# Editing a nanobody against ubiquitin-conjugating enzyme E2 G2

The nanobody covers a patch of ubiquitin-conjugating enzyme E2 G2 made up of one face of a helix, neighbouring strands and an acidic loop.

Target: MVGMALRRLMSEFKQLSKNPPEGILAGPVDEENFFEWDCLITGPEGTSFAGGLFPAKLFFNADYPLAPPKMKFTCNMFHPNIYPDGSVCISILHSGGDPTGYETSAEQWSPVQSVEKILISVLNLLAEPNVESPANVCAAKMMRENPSQFKEIAKDVVRKSLVRPELP

Starting nanobody: EVQLLESGGGLVQPGGSLRLSCAASGRTSDISILAWFRQAPGKERELVSEIFRRGSTEYADSVKGRFTISRDNSKNTLYLQMNSLKPEDTAVYYCNAFIIKRFGYIEYWGQGTLVTVSS

A model of the two together, with the target as the first chain:
Amino acid sequence: MVGMALRRLMSEFKQLSKNPPEGILAGPVDEENFFEWDCLITGPEGTSFAGGLFPAKLFFNADYPLAPPKMKFTCNMFHPNIYPDGSVCISILHSGGDPTGYETSAEQWSPVQSVEKILISVLNLLAEPNVESPANVCAAKMMRENPSQFKEIAKDVVRKSLVRPELP
Amino acid sequence: EVQLLESGGGLVQPGGSLRLSCAASGRTSDISILAWFRQAPGKERELVSEIFRRGSTEYADSVKGRFTISRDNSKNTLYLQMNSLKPEDTAVYYCNAFIIKRFGYIEYWGQGTLVTVSS
Repeated sequence: MVGMALRRLMSEFKQLSKNPPEGILAGPVDEENFFEWDCLITGPEGTSFAGGLFPAKLFFNADYPLAPPKMKFTCNMFHPNIYPDGSVCISILHSGGDPTGYETSAEQWSPVQSVEKILISVLNLLAEPNVESPANVCAAKMMRENPSQFKEIAKDVVRKSLVRPELP
Repeated sequence: EVQLLESGGGLVQPGGSLRLSCAASGRTSDISILAWFRQAPGKERELVSEIFRRGSTEYADSVKGRFTISRDNSKNTLYLQMNSLKPEDTAVYYCNAFIIKRFGYIEYWGQGTLVTVSS
């Protein structure tokens, strides 16, 4: 179990290092913390988060890839699908059916999914929030009812992310 | 920079033993994982065994119980003790060093040492 998870994560780490998707950097902290990865995620162009540089962490269990990791932003985020503590709520991080209205099975976790697909899904989420089942009710409400205020708060989040750059 | 030099390969009869050595030089304090790989004629290179900086080890199923990976940090040397050798263990054995960097990695390979198990 642990050896399978390590070999899979090593393979994914090599792939991500060689061919990083635009806007994403991810990898283990070191060999002692191979089940905990650092991530840097850039805010997609044309979104309220454009230009931001957002640190996050992935936490893997020994059952990976049978179970998905947990993901948590370690910076302040204001987004309908990110809990106030930074925890990310998206369908690819869930196993099995969720009665709260997650879409198709192709969006949910399965062992053929990958860290790359998780991070691409997070980029898409920043661009297109799912307001039907919010993790942050305040952010979802503001996005619907006062989008100009939402954009101002997002601009402040972007500005604050750049005070402490995490780029190599 | 890390440089790796394997030694200890040779011809041995089935059931015999060999000990491979890999001398590491250069910036060896950064190495996260040391490993042995092998490549038999006509086959892809495969992992044989690895040892992490903390000392934990992993083995391919085909060598469990017969091979033992170890290292001597004072000499910067990785070892592979190979017992109960079989003809299917015949391969070029490569030493590998893996260094984890933030959002990246560096990998170094030795030139390999030939092990032949033949009656």

Numbering runs sequentially along each chain and follows no antibody scheme. All structures and outcomes here are computed predictions about the interface, not measurements. Each variant is compared with the parent, the best design so far. Edited residues always belong to the binder.

## 1. S32→V and I100→P

S32 in CDR1 hydrogen-bonds to target E31, while I100 in CDR3 rests against target F13, D30, E31 and F34. Would this variant be predicted to improve on the parent?

Result: No, it is a large setback, with no reliable pose. Valine lacks the hydroxyl and proline constrains the backbone, so either could be responsible.

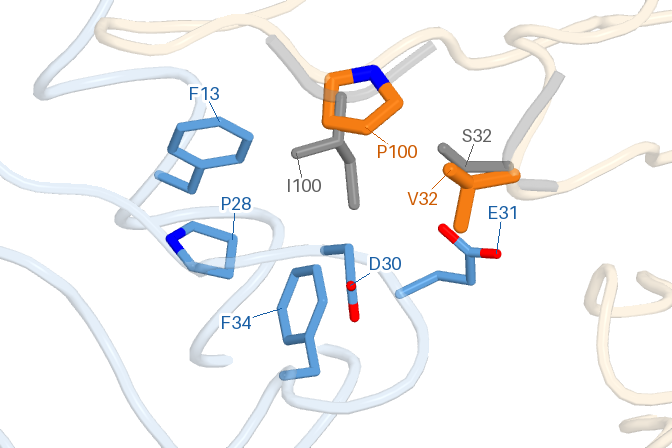
I100→P and S32→V are laid onto the parent's pose near target F13, P28, D30, E31 and F34, with old side chains gray, new ones orange and target residues blue. The close-ups each come from a single predicted structure, whose polar contacts are dashed; the description keeps to bonds found in a majority of the models.

## 2. E58→D and Y105→H

E58 in CDR2 only grazes target G3 and L6. Y105 in CDR3 lies along helix residues F13, K14 and S17 of the target. How do the edits affect predicted binding?

Result: Very unfavourably. The model cannot place the binder with confidence. Y105 has more contact to lose, making the smaller, more polar histidine the likelier cause.

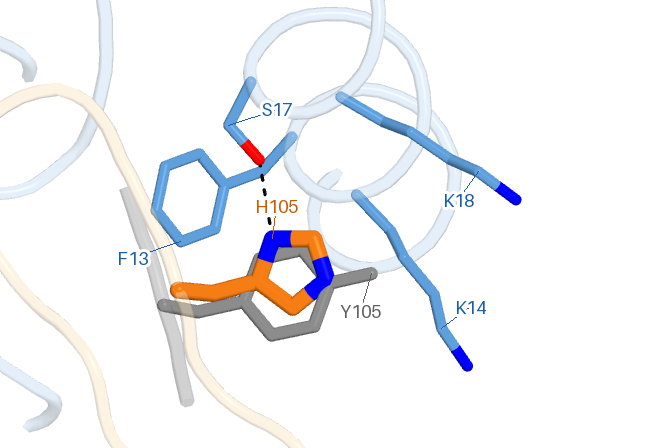
Y105→H is shown with target F13, K14, S17 and K18.

## 3. R53→N and F103→K

R53 in CDR2 forms a salt bridge with target E31. F103 in CDR3 sits against target L25, A26, D38, C39 and L40. Is the effect on predicted affinity positive, negative or null?

Result: Strongly negative, and the binding mode becomes uncertain. Losing the salt bridge could contribute, as could putting a charge on a largely nonpolar patch.

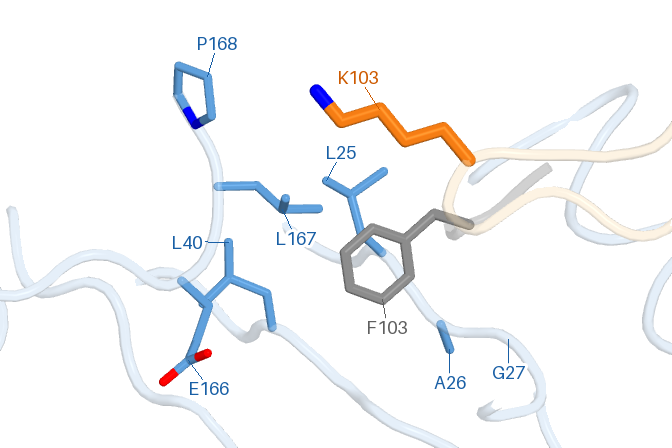
F103→K is shown with target residues including L25, A26, G27 and L40.

## 4. R53→K and F103→D

The same two positions change, giving up the arginine at target E31 and the ring on the target's strands. Will the modelled binder engage more strongly?

Result: No, far less strongly, again without a trustworthy pose. Lysine keeps the positive charge, so suspicion falls on aspartate, which is poorly suited to target leucines and the acidic D38.

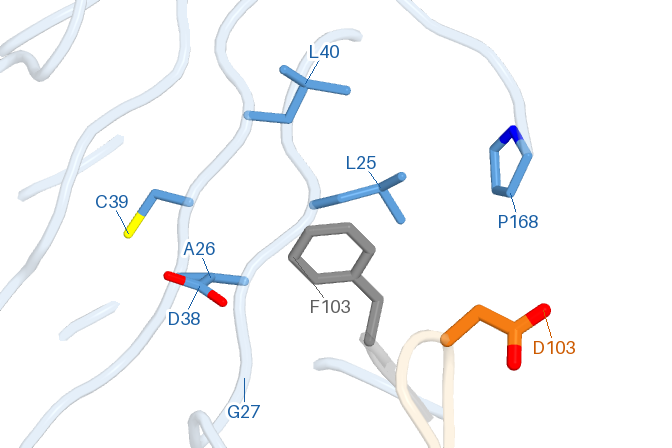
F103→D is shown with target residues including L25, A26, D38 and L40.

## 5. I100→L

I100 touches target F13, D30, E31 and F34. Would its isomer leucine give a better predicted binder?

Result: Yes, an improvement, and this variant becomes the parent. L100 trades target F34 for P28 and keeps the other contacts. Binder F52 gains contact with target E32, and binder R54 a backbone hydrogen bond to it, while binder S32 loses its hydrogen bond to target E31. Moving the branch point probably lets the binder settle differently against the acidic loop.

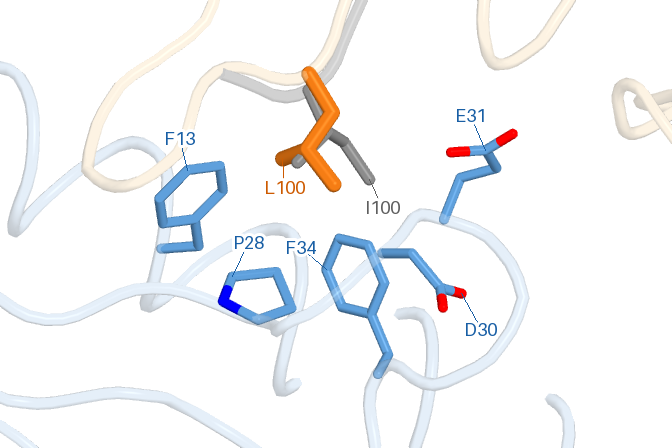
I100→L is shown with target F13, P28, D30, E31 and F34.

## 6. F98→W

F98 in CDR3 presses against M10, F13 and K14 on the target helix. What does a larger ring do to predicted binding?

Result: Binding suffers badly. W98 keeps target F13 and K14 and reaches F34, but loses M10. The indole seems too bulky to sit as the phenyl ring does.

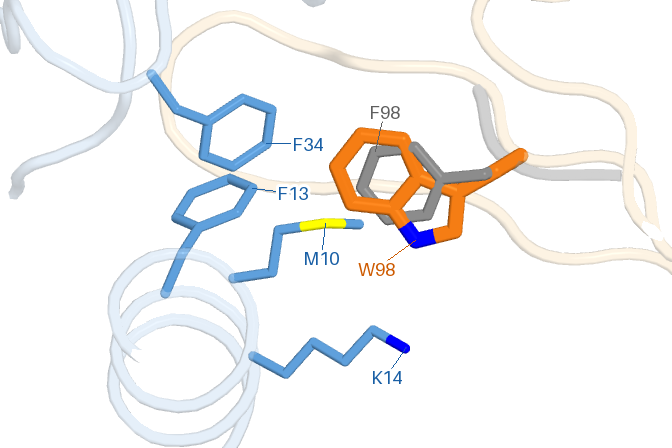
F98→W is shown with target M10, F13, K14 and F34.

## 7. F52→R and G104→E

F52 in CDR2 leans on target E31 and E32, and G104 in CDR3 just skims target F13 and S17. Is the effect on computed affinity positive, negative or null?

Result: Positive, and both edits enter the parent. R52 keeps the old contacts and adds a hydrogen bond to the backbone of target E31. E104 stays marginal, and binder L100 loses target P28. A positive charge plausibly suits the acidic loop, though this pair alone cannot assign the credit.

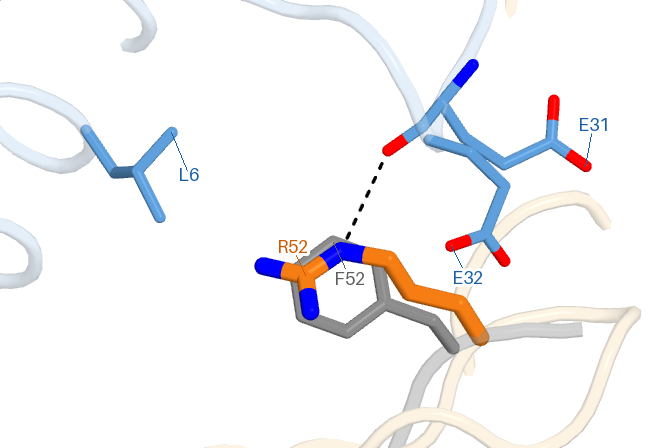
F52→R is shown with target L6, E31 and E32.

## 8. R102→I and F103→P

R102 in CDR3 makes a salt bridge with target D38, and F103 covers target L25, A26, D38 and L40. Is this variant predicted to hold the target more tightly?

Result: No, far less tightly, and no dependable pose emerges. The edits remove a charge pair and a ring together, and proline may also distort CDR3.

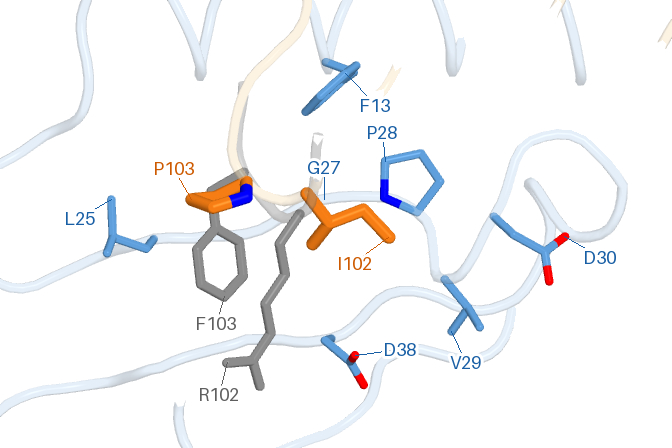
F103→P and R102→I are laid onto the parent's pose near target residues including F13, L25, G27 and D38.

## 9. R54→D and F103→L

R54 in CDR2 contacts target E32 and shares a backbone hydrogen bond with it. F103 lies on the target's strands. Would swapping the parent for this variant improve predicted binding?

Result: No, it is a major setback, with the binder's placement unresolved. Aspartate may be repelled by target E32, and leucine may cover too little of the strands.

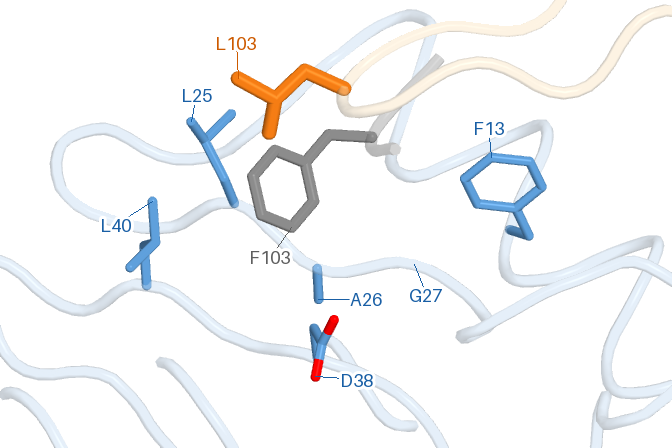
F103→L is laid onto the parent's pose near target residues including L25, A26, D38 and L40.

## 10. R53→I and R54→D

R53 pairs its charge with target E31, while R54 holds target E32. How does modelled binding respond?

Result: Very unfavourably. I53 touches both glutamates but cannot form a salt bridge, and D54 hardly reaches target E32. Binder I33 and R52 also lose target E31. Replacing two positive charges with a neutral and a negative one probably spoils the match with the acidic loop.

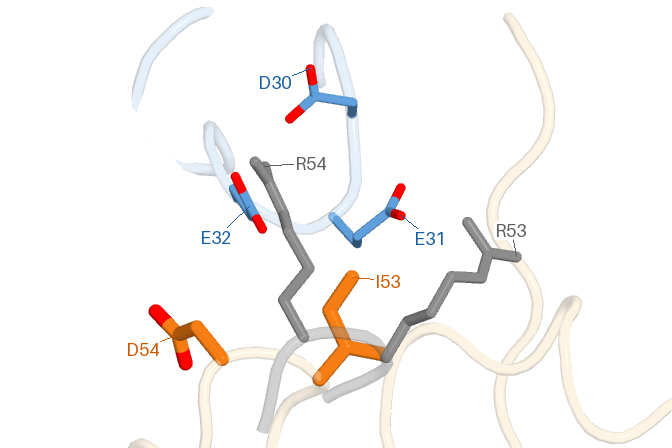
R53→I and R54→D are shown with target D30, E31 and E32.

## 11. R52→F

R52 touches target E31 and E32 and hydrogen-bonds to the E31 backbone. With binder E104 retained, is the predicted effect of restoring phenylalanine positive, negative or null?

Result: Negative. F52 still touches both glutamates, but the hydrogen bond is gone. This isolates a benefit of arginine, probably from that bond and its charge, and leaves the value of E104 unsettled.

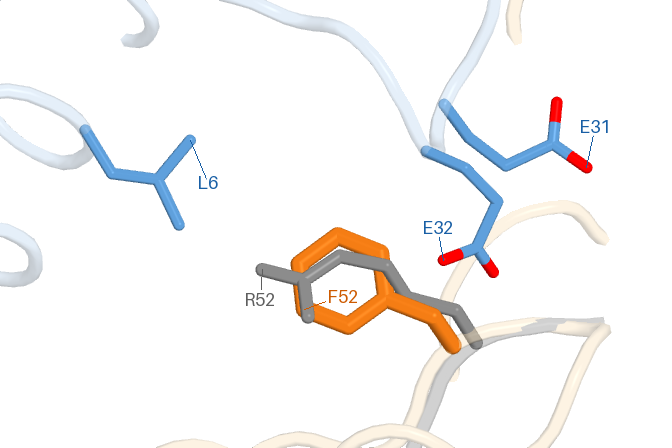
R52→F is shown with target L6, E31 and E32.

## 12. I33→K

I33 in CDR1 rests against target E31. Will lysine here strengthen predicted binding?

Result: No, it weakens it. K33 makes no salt bridge with target E31 and merely brushes target M10. Binder R52 loses its hydrogen bond and binder F98 loses target K14, although binder L100 regains target P28. A positive charge near the acidic loop apparently needs the right geometry to help.

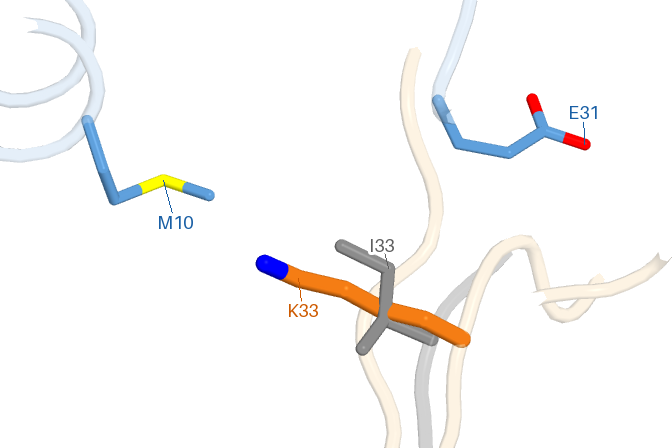
I33→K is shown with target M10 and E31.

## 13. F98→D and L100→F

F98 covers target M10, F13 and K14, and L100 meets target F13, D30 and E31. Would this variant be expected to outdo the parent?

Result: No, it falls far behind. D98 keeps only a faint contact with target M10. F100 touches target M10, F13, E31 and F34, and binder Y105 gains contacts, but binder R52 and R54 lose their hydrogen bonds to the acidic loop. The new ring seemingly cannot make up for the one removed.

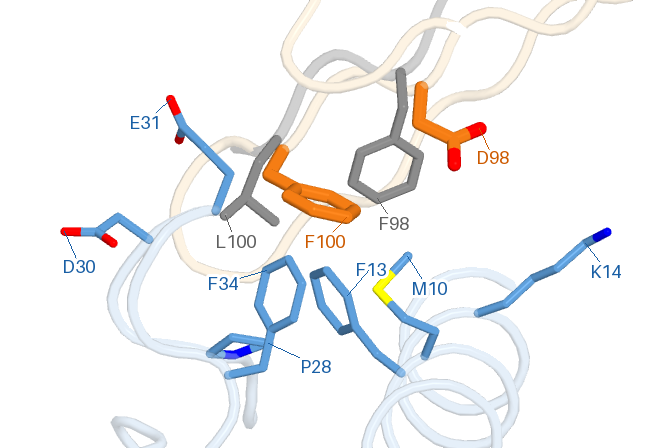
L100→F and F98→D are shown with target residues including M10, F13, K14, E31 and F34.

## 14. L100→E

L100 spans target F13 and the loop residues D30 and E31. What is the effect of glutamate on computed binding?

Result: Strongly unfavourable. E100 keeps target D30, loses F13 and brings its negative charge close to E31. Binder R54 and S56 lose hydrogen bonds to target E32. Repulsion and lost nonpolar contact likely outweigh small gains elsewhere.

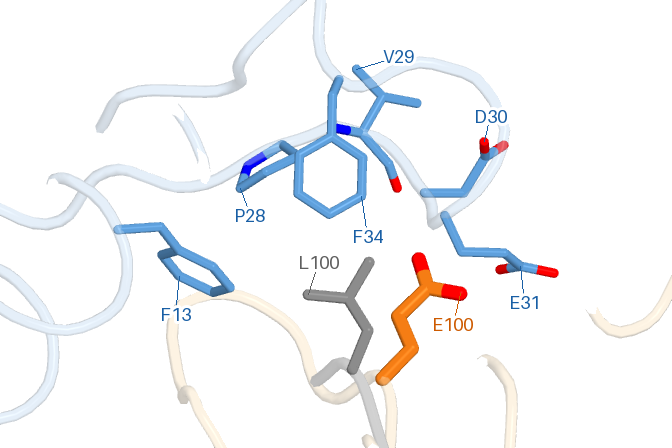
L100→E is shown with target residues including F13, D30, E31 and F34.

## 15. F98→L and L100→K

F98 lies on target M10, F13 and K14, with L100 beside target F13, D30 and E31. Is the effect on predicted affinity positive, negative or null?

Result: Strongly negative. K100 keeps leucine's contacts and adds a hydrogen bond to the backbone of target P28, but L98 retains only target M10. Binder I33 and R52 also lose contact with target E31. The missing ring is a likely cause, though lysine is not tested alone.

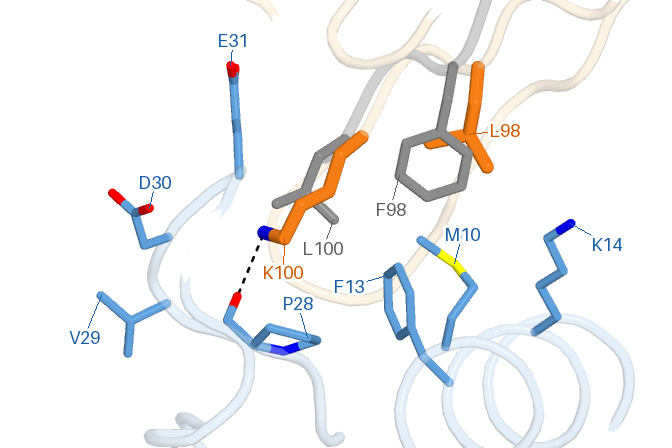
L100→K and F98→L are shown with target residues including M10, F13, K14, P28, D30 and E31.

## 16. Y105→S

Y105 stretches across target F13, K14 and S17. Will serine let the modelled binder engage more strongly?

Result: No, less strongly. S105 keeps target F13 and hydrogen-bonds to S17, but loses K14, and binder R102 loses its salt bridge with target D38. One new hydrogen bond apparently does not replace the ring's broad contact.

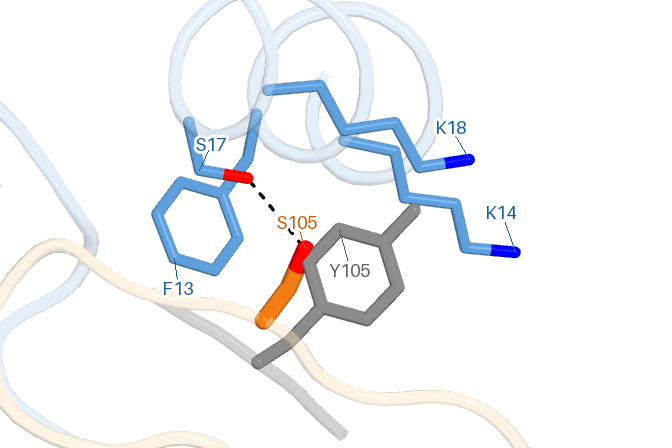
Y105→S is shown with target F13, K14, S17 and K18.

## 17. F103→V

F103 sits on target L25, A26, D38 and L40. Would valine make a better predicted binder than the parent?

Result: No, it is a severe setback, leaving no credible pose. This single edit suggests that being hydrophobic is not enough here and that the ring's size and shape matter, consistent with every paired edit at this position.

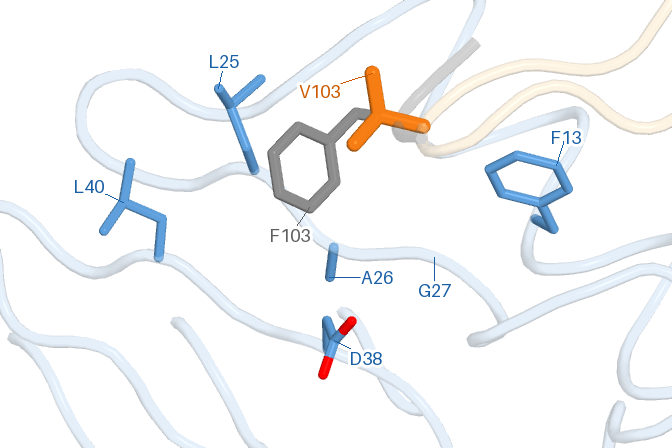
F103→V is shown with target residues including L25, A26, D38 and L40.

## What this target wants from a binder

The best design is variant 7, which carries I100→L, F52→R and G104→E. It is predicted to bind far better than the starting nanobody, with a confidently modelled interface.

Final nanobody: EVQLLESGGGLVQPGGSLRLSCAASGRTSDISILAWFRQAPGKERELVSEIRRRGSTEYADSVKGRFTISRDNSKNTLYLQMNSLKPEDTAVYYCNAFILKRFEYIEYWGQGTLVTVSS

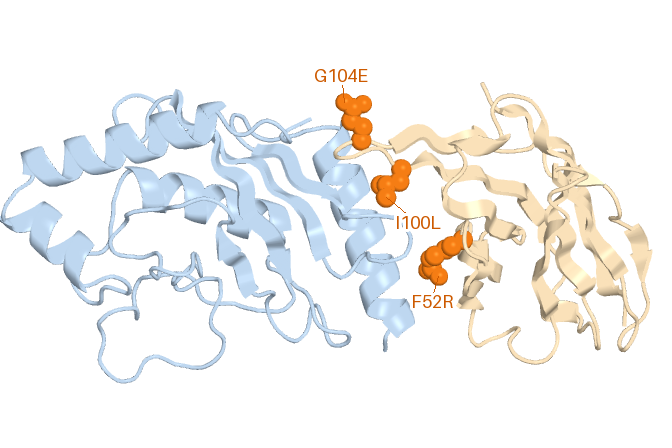
The whole final complex is shown with the target pale blue, the binder pale orange and the side chains that differ from the start as orange spheres.

The predictions favor three aromatic side chains in CDR3: F103 on the target's strands around L25 and L40, and F98 and Y105 on the target helix around F13 and K14. Binder position 100, between helix and loop, does best with leucine among the residues tried.

At target E31 and E32, the predictions favor arginines in CDR2. The evidence is direct for R52, and comes only from paired edits for R53 and R54. Binder I33 does better than lysine beside target E31. Salt bridges from binder R102 to target D38 and from binder E107 to target K14 complete the interface, though neither is tested alone.

The predictions argue against shrinking the three rings, enlarging F98 to tryptophan, or placing negative charge against the target's acidic loop.